The target is a putative lipoprotein from Geobacteraceae, or possibly one domain of it.

Target sequence: MKKSALLMMLFLALATACSSGEDKSKELFQTAQLEENQNNIEHAKQLYKEIVTKYPKSKLAKQAQERLDSL

Starting nanobody, numbered sequentially along the chain: QVQLVESGGGSVQAGGSLRLSCAASGYTGSILAMAWFRQAPGKGDERVAVIYKLFGTTNYADSVKGRFTISQDNAKNTVYLQMNSLKPEDTALYYCASFNLGSPNLQFSNWGQGTQVTVSS

The two are predicted to dock like this:
């Protein structure tokens, strides 16, 4: 396997994760909002952290970090 | 629309066990979480247990941790509440609810009719 082919496979995997991550980050974010509304703050933080760590390129990652900072 | 139907309630002596079921039907593909709530006389509603569809993670009220377990079937259309080491304080109407993607209120929005659990001394 040439090094350029390995690098291209890595880029493809990263791009695929970012593309599929918008839907999952939306589900996580709404679930975290539910948990805030239910006063389950510790679990809400865990869900926001998942967005920031696993889906950092999602449009919701910045909002998730802002919620974490204020909780 | 989602419809939720509970079963498995009944009377049991303290220390006993019961298993509740909640079957979801209708437009179930948008469900993000399912939960068990209970309403006891003289108390407000309490969320007993919740299971989140995305990762299958669970959360419990402190009053039931270590005694109750929420789970789901392989199709994820039925959730269960295994209740062990039951106490008279667990006597309540138990009902299930679902939270769906896009709910405008960010609240559980679909509710079952409930099943009575009575625990005697």

Every structure and binding effect described here is a computer prediction, not a measurement.

## Positions 55 and 108

The nanobody's Phe55, in CDR2, rests on the target's Leu28, and its Phe108, in CDR3, lies against the target's Leu34 and Gln38. What does Phe55→Asn/Phe108→Thr do?

The pair is computed to be unfavorable. No reliable binding arrangement emerges. Small polar side chains probably cover the leucines poorly, though either edit could be responsible.

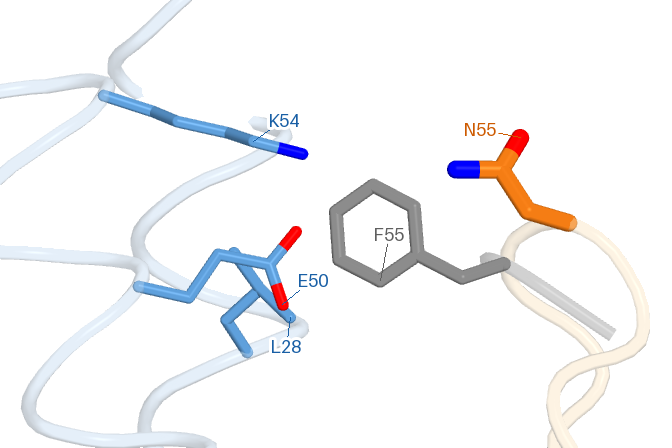
Phe55→Asn near the target's Leu28, Glu50 and Lys54, with the old side chain gray, the new one orange and target residues blue. Throughout, dashed lines are the polar contacts of just the one model drawn; the text counts only contacts that most of the models share.

## Positions 52 and 99

Tyr52 in CDR2 touches the target's Thr31, Glu35 and His43, hydrogen-bonding to the last two. Phe99 in CDR3 covers the target's Gln30 and Leu34. How does Tyr52→Lys/Phe99→Glu fare?

It is computed to be unfavorable, and the nanobody's placement becomes uncertain. Lysine might pair with Glu35, but burying charges in place of rings is probably costly.

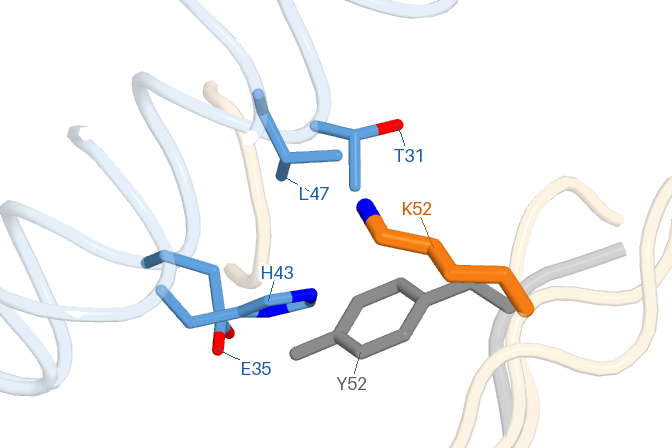
Tyr52→Lys, overlaid on the parent's pose, with the target's Thr31, Glu35, His43 and Leu47.

## Positions 99 and 106

Leu106 in CDR3 contacts the target's Gln33 and bonds through its backbone to the target's Asn37. With Phe99 still on Gln30 and Leu34, what follows from Phe99→Met/Leu106→Met?

The computed effect is unfavorable, with no dependable pose. Both sites stay hydrophobic, so shape or methionine's flexibility may matter.

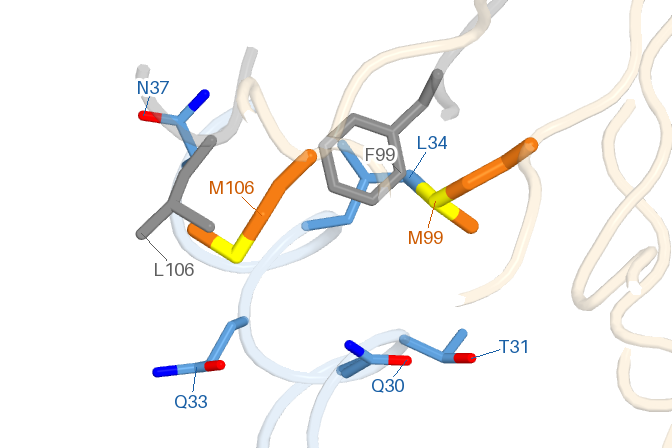
Phe99→Met/Leu106→Met beside the target's Gln30, Gln33, Leu34 and Asn37.

## Position 106

What if Leu106→Asn alone makes the side chain on the target's Gln33 polar?

The edit is computed to be neutral, so the parent sequence stands. Asn106 keeps leucine's contacts and adds a hydrogen bond to Gln33. That gain may be offset in CDR2, where Tyr52 loses its bond to the target's His43 and Leu54 leaves the target's Lys24.

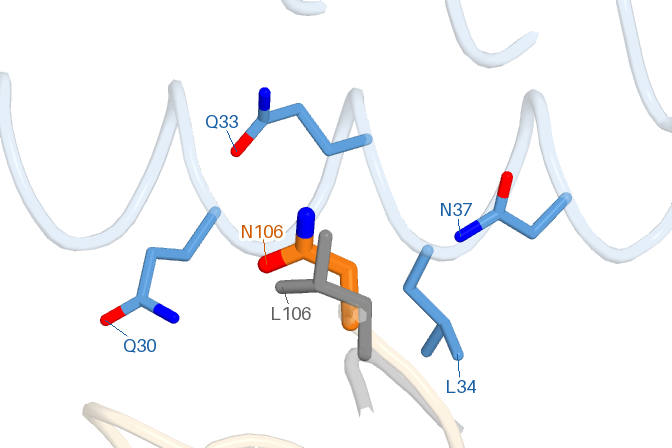
Leu106→Asn with the target's Gln30, Gln33, Leu34 and Asn37.

## Position 99

Phe99→Ile replaces the ring on the target's Gln30 and Leu34 with a compact, branched group. Does it matter?

Predicted binding is about the same, and the edit is dropped. Ile99 touches only Leu34 and the nanobody shifts. Its Leu32 and Tyr52 reach Leu34, but its framework Arg47 loses a salt bridge to the target's Glu35, among other exchanges that seem to cancel.

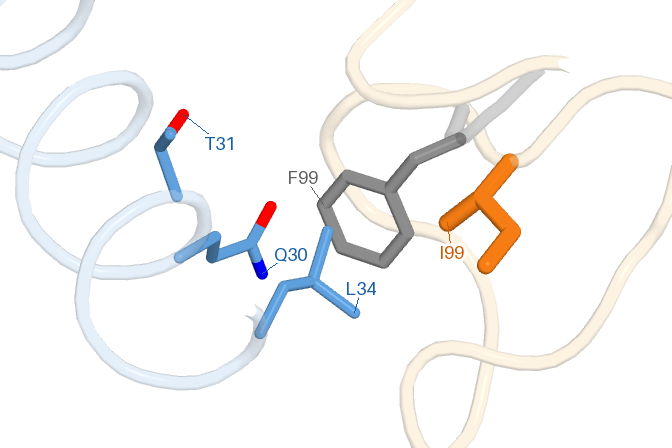
Phe99→Ile with the target's Gln30, Thr31 and Leu34.

## Positions 102 and 108

Gly102 in CDR3 makes a backbone hydrogen bond to the target's Gln30, while Phe108 covers Leu34 and Gln38. What about Gly102→Ser/Phe108→Gln?

This trial is computed to be unfavorable and yields no trustworthy pose. Serine may restrict the loop, or glutamine may cover Leu34 less well.

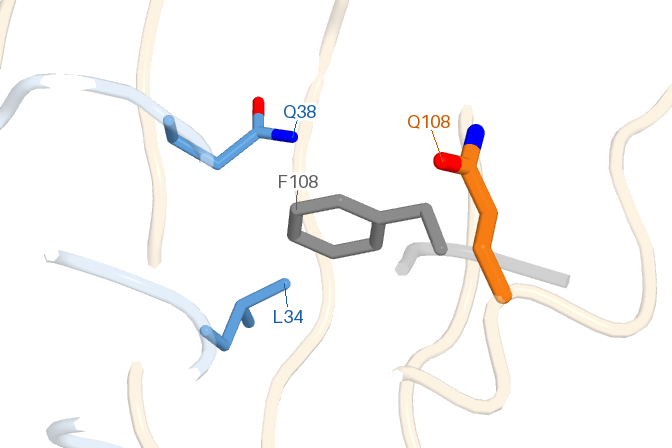
Phe108→Gln, overlaid on the parent's pose, with the target's Leu34 and Gln38.

## Positions 52 and 101

Tyr52 bonds to the target's Glu35 and His43, and Leu101 in CDR3 leans on the target's Lys26. Where does Tyr52→Asp/Leu101→Phe lead?

The result is computed to be unfavorable, and the model cannot place the nanobody with confidence. Aspartate near Glu35 would plausibly be repelled; the phenylalanine's share is unknown.

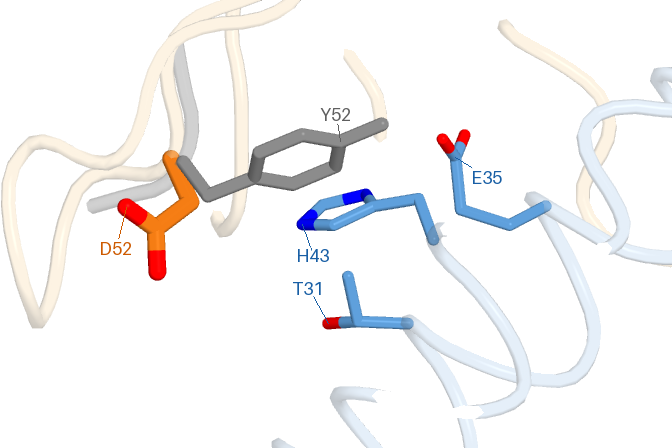
Tyr52→Asp, overlaid on the parent's pose, with the target's Thr31, Glu35 and His43.

## Positions 52 and 108

Tyr52→Leu/Phe108→Tyr removes the hydrogen-bonding ring at the target's Thr31, Glu35 and His43, and adds a hydroxyl to the ring on Leu34 and Gln38. What would you expect?

The pair is computed to be favorable and becomes the parent sequence. Leu52 touches just Thr31, and Tyr108 has no lasting contact with the target. These losses don't explain the gain. A smaller, uncharged residue at 52 may allow closer seating, but neither edit is tested alone.

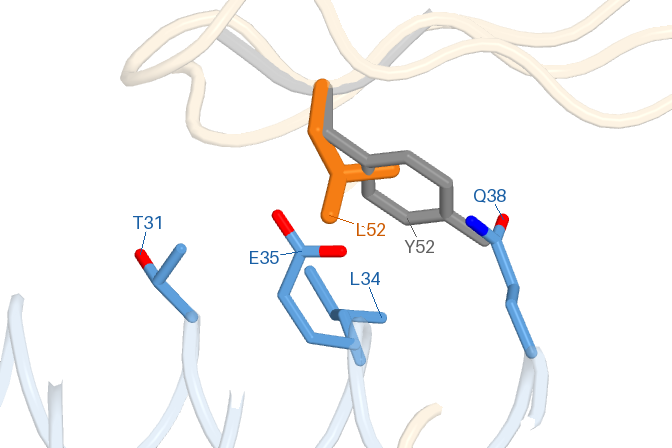
Tyr52→Leu, with the old binder overlaid on the new pose, near the target's Thr31, Leu34, Glu35 and Gln38.

## Position 30

The nanobody's Ser30, in CDR1, makes no regular contact with the target. Does Ser30→Asn register?

It is computed to make no real difference and is not kept. Asn30 also stays clear of the target, which probably explains why.

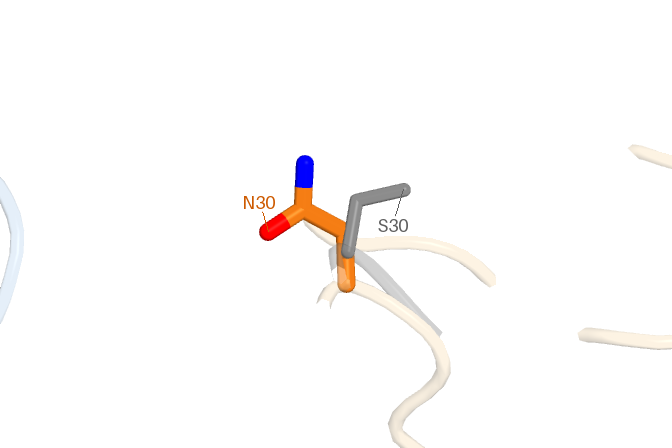
Ser30→Asn, with no target residue near enough to draw.

## Position 99 with Leu52 and Tyr108

Phe99 still sits on the target's Gln30 and Leu34. What does Phe99→Ile do in this parent sequence?

Now it is computed to be strongly favorable, and it is carried forward. Ile99 keeps Leu34, while the nanobody's Leu32 moves from the target's Glu27 onto Gln30 and Leu34, and its Leu54 reaches the target's Leu47. Removing the ring seems to let these leucines settle in. The same edit was neutral earlier, so its value depends on the surrounding sequence.

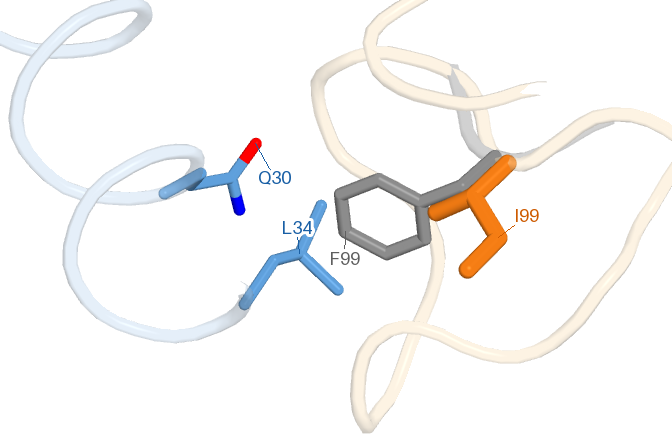
Phe99→Ile with the target's Gln30 and Leu34.

## Positions 53 and 57

In CDR2, Lys53 has no persistent target contact, while Thr57 lies against the target's Glu35 and hydrogen-bonds to it and to His43. How does Lys53→Arg/Thr57→Asn compare?

The edits are computed to be favorable, and both join the parent sequence. Asn57 preserves the bonds and rests on the target's Asn40, and Leu52 gains the target's Gln38. Arg53 stays off the interface, making asparagine's fit the likelier, though unproven, cause.

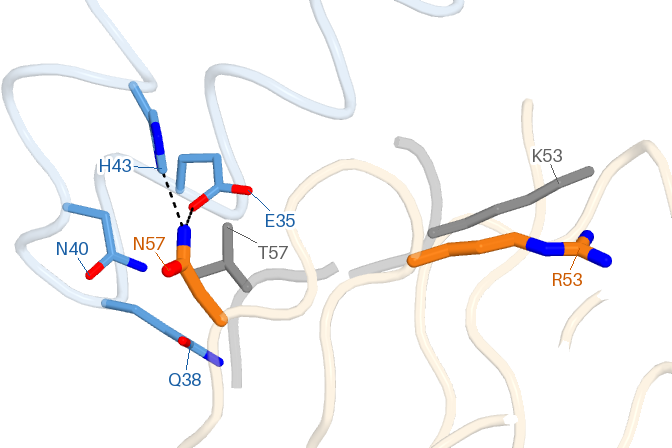
Lys53→Arg/Thr57→Asn with the target's Glu35, Gln38, Asn40 and His43.

## Position 50

Val50 in CDR2 only grazes the target's Gln38. What does the extra carbon of Val50→Ile bring?

The computed effect is neutral, and valine stays. Ile50 meets Gln38, and the nanobody's Arg47 and Asn59 hydrogen-bond to it. However, Leu32 and Ile99 both leave the target's Leu34, apparently an even trade.

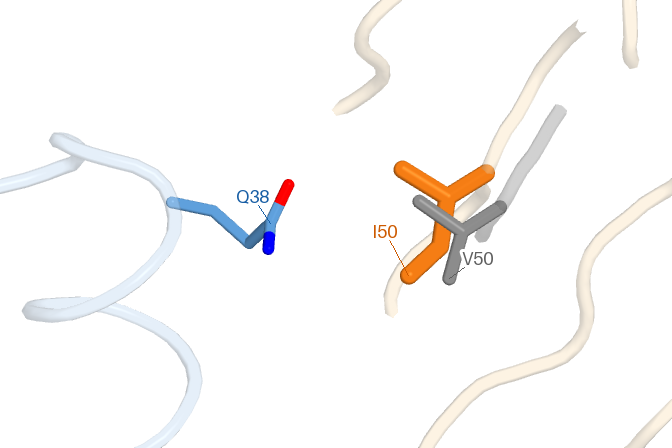
Val50→Ile beside the target's Gln38.

## Position 55

Phe55 by now lies across the target's His43, Gln46 and Leu47. What happens with Phe55→Thr?

It is computed to be unfavorable. Thr55 bonds to the target's Glu35 and retains Leu47, but gives up His43 and Gln46, and the nanobody's Leu52, Leu54 and Asn57 each lose packing. A hydrogen bond seems a poor substitute for the ring's broad surface.

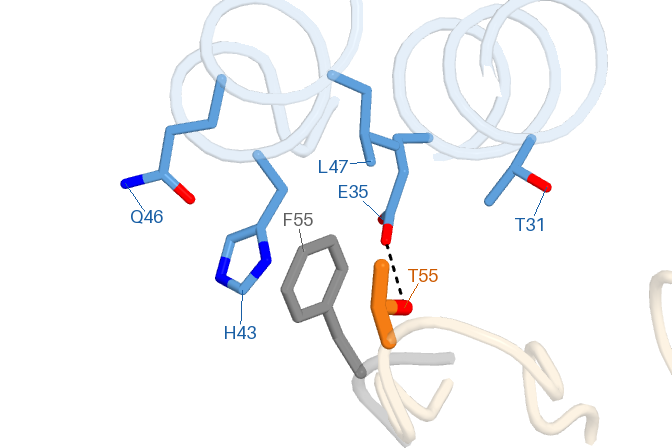
Phe55→Thr with the target's Glu35, His43, Gln46 and Leu47.

## Positions 102 and 106

Gly102 bonds through its backbone to the target's Gln30, and Leu106 now spans the target's Gln30, Gln33 and Leu34. What comes of enlarging both with Gly102→Ala/Leu106→Phe?

The combination is computed to be unfavorable. Ala102 keeps the bond, and Phe106 exchanges Gln30 for Asn37. Hydrogen bonds appear elsewhere, but Ile99 leaves Leu34, Leu101 leaves the target's Lys26 and Leu54 leaves the target's Thr31. The added bulk may displace these neighbors.

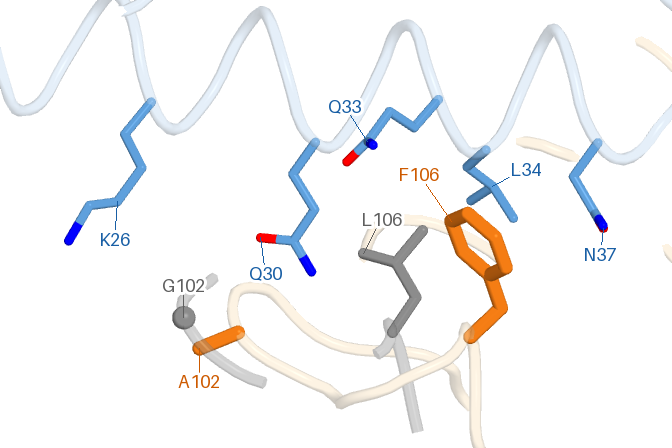
Gly102→Ala/Leu106→Phe with the target's Lys26, Gln30, Gln33, Leu34 and Asn37.

## Position 101

Leu101 rests on the target's Lys26 and Glu27, which carry opposite charges. How is Leu101→Glu received?

It is computed to be strongly unfavorable. Glu101 loses Lys26 and sits against Glu27, where like charges presumably repel. Leucine probably suits this spot by covering the carbon stems of both side chains.

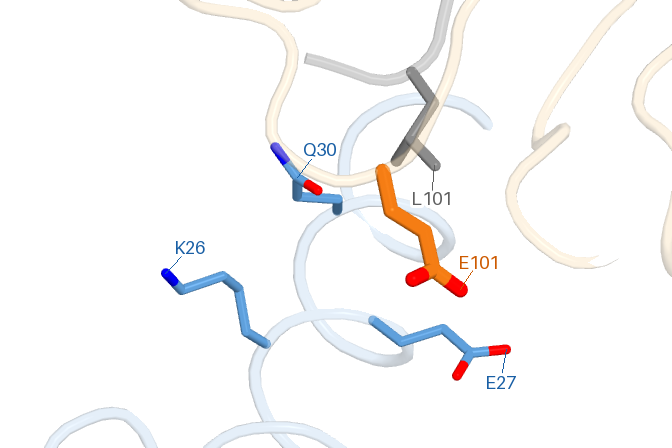
Leu101→Glu with the target's Lys26, Glu27 and Gln30.

## Position 57

Asn57 hydrogen-bonds to the target's Glu35 and His43 and touches Asn40. What does a positive charge do here, through Asn57→Arg?

The computed outcome is strongly unfavorable. Arg57 forms a salt bridge with Glu35 and keeps His43 and Asn40. Yet Leu52, Leu54 and Phe55 lose the target's Gln38, Leu47 and Gln46, respectively, suggesting that the long side chain props CDR2 away.

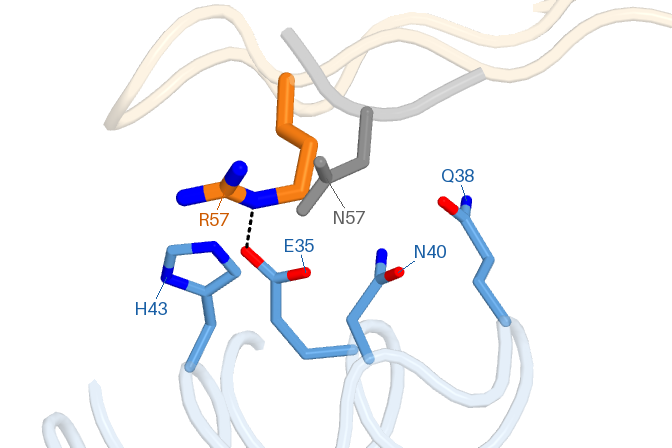
Asn57→Arg with the target's Glu35, Gln38, Asn40 and His43.

## Positions 101 and 109

Leu101 covers the target's Lys26 and Glu27, whereas Ser109 in CDR3 has no stable target contact. What about Leu101→Pro/Ser109→Asn?

This pair is computed to be strongly unfavorable. Neither new residue holds onto the target, and the nanobody's Leu32 loses the target's Gln30. Proline, which removes leucine's reach and constrains the backbone, is the likelier cause.

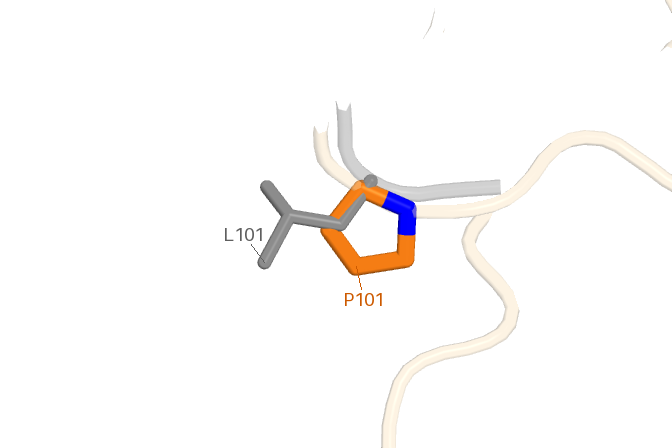
Leu101→Pro, with the old binder overlaid on the new pose and no target residue near enough to draw.

## What the target asks for

The best design carries Tyr52→Leu/Lys53→Arg/Thr57→Asn/Phe99→Ile/Phe108→Tyr. Its modelled interface is confident, and its predicted binding is far more favorable than the starting nanobody's.

Final sequence: QVQLVESGGGSVQAGGSLRLSCAASGYTGSILAMAWFRQAPGKGDERVAVILRLFGNTNYADSVKGRFTISQDNAKNTVYLQMNSLKPEDTALYYCASINLGSPNLQYSNWGQGTQVTVSS

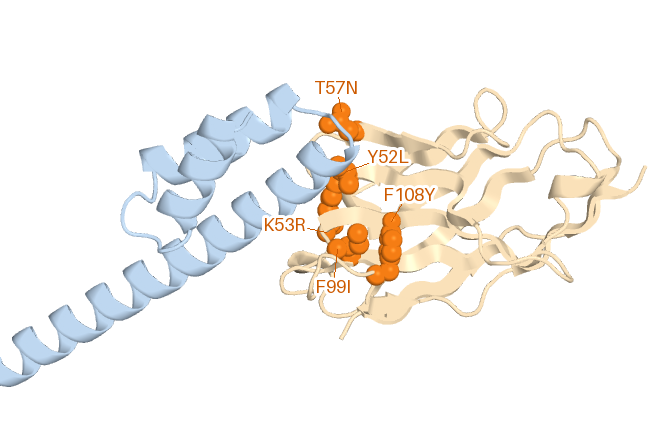
The final complex, with the target pale blue, the nanobody pale orange and the side chains that differ from the start as orange spheres.

The predictions favor aliphatic side chains around the target's Leu34, supplied by the nanobody's Leu32, Leu52, Ile99 and Leu106, although 106 tolerated asparagine in the starting sequence. In CDR2, they favor Leu54 on the target's Thr31 and Leu47, a broad ring at 55 over His43, Gln46 and Leu47, and a short, neutral hydrogen-bonding residue at 57 for Glu35 and His43. In CDR3, they favor leucine at 101 over the target's Lys26 and Glu27, with Gly102 offering its backbone to Gln30.

They disfavor an acid at 101, arginine at 57 and a small polar residue at 55. On the weaker evidence of paired edits, they also disfavor charges at 52 or 99, proline at 101 and extra bulk at 102 and 106. A new hydrogen bond or salt bridge is not predicted to help when it costs the surrounding packing.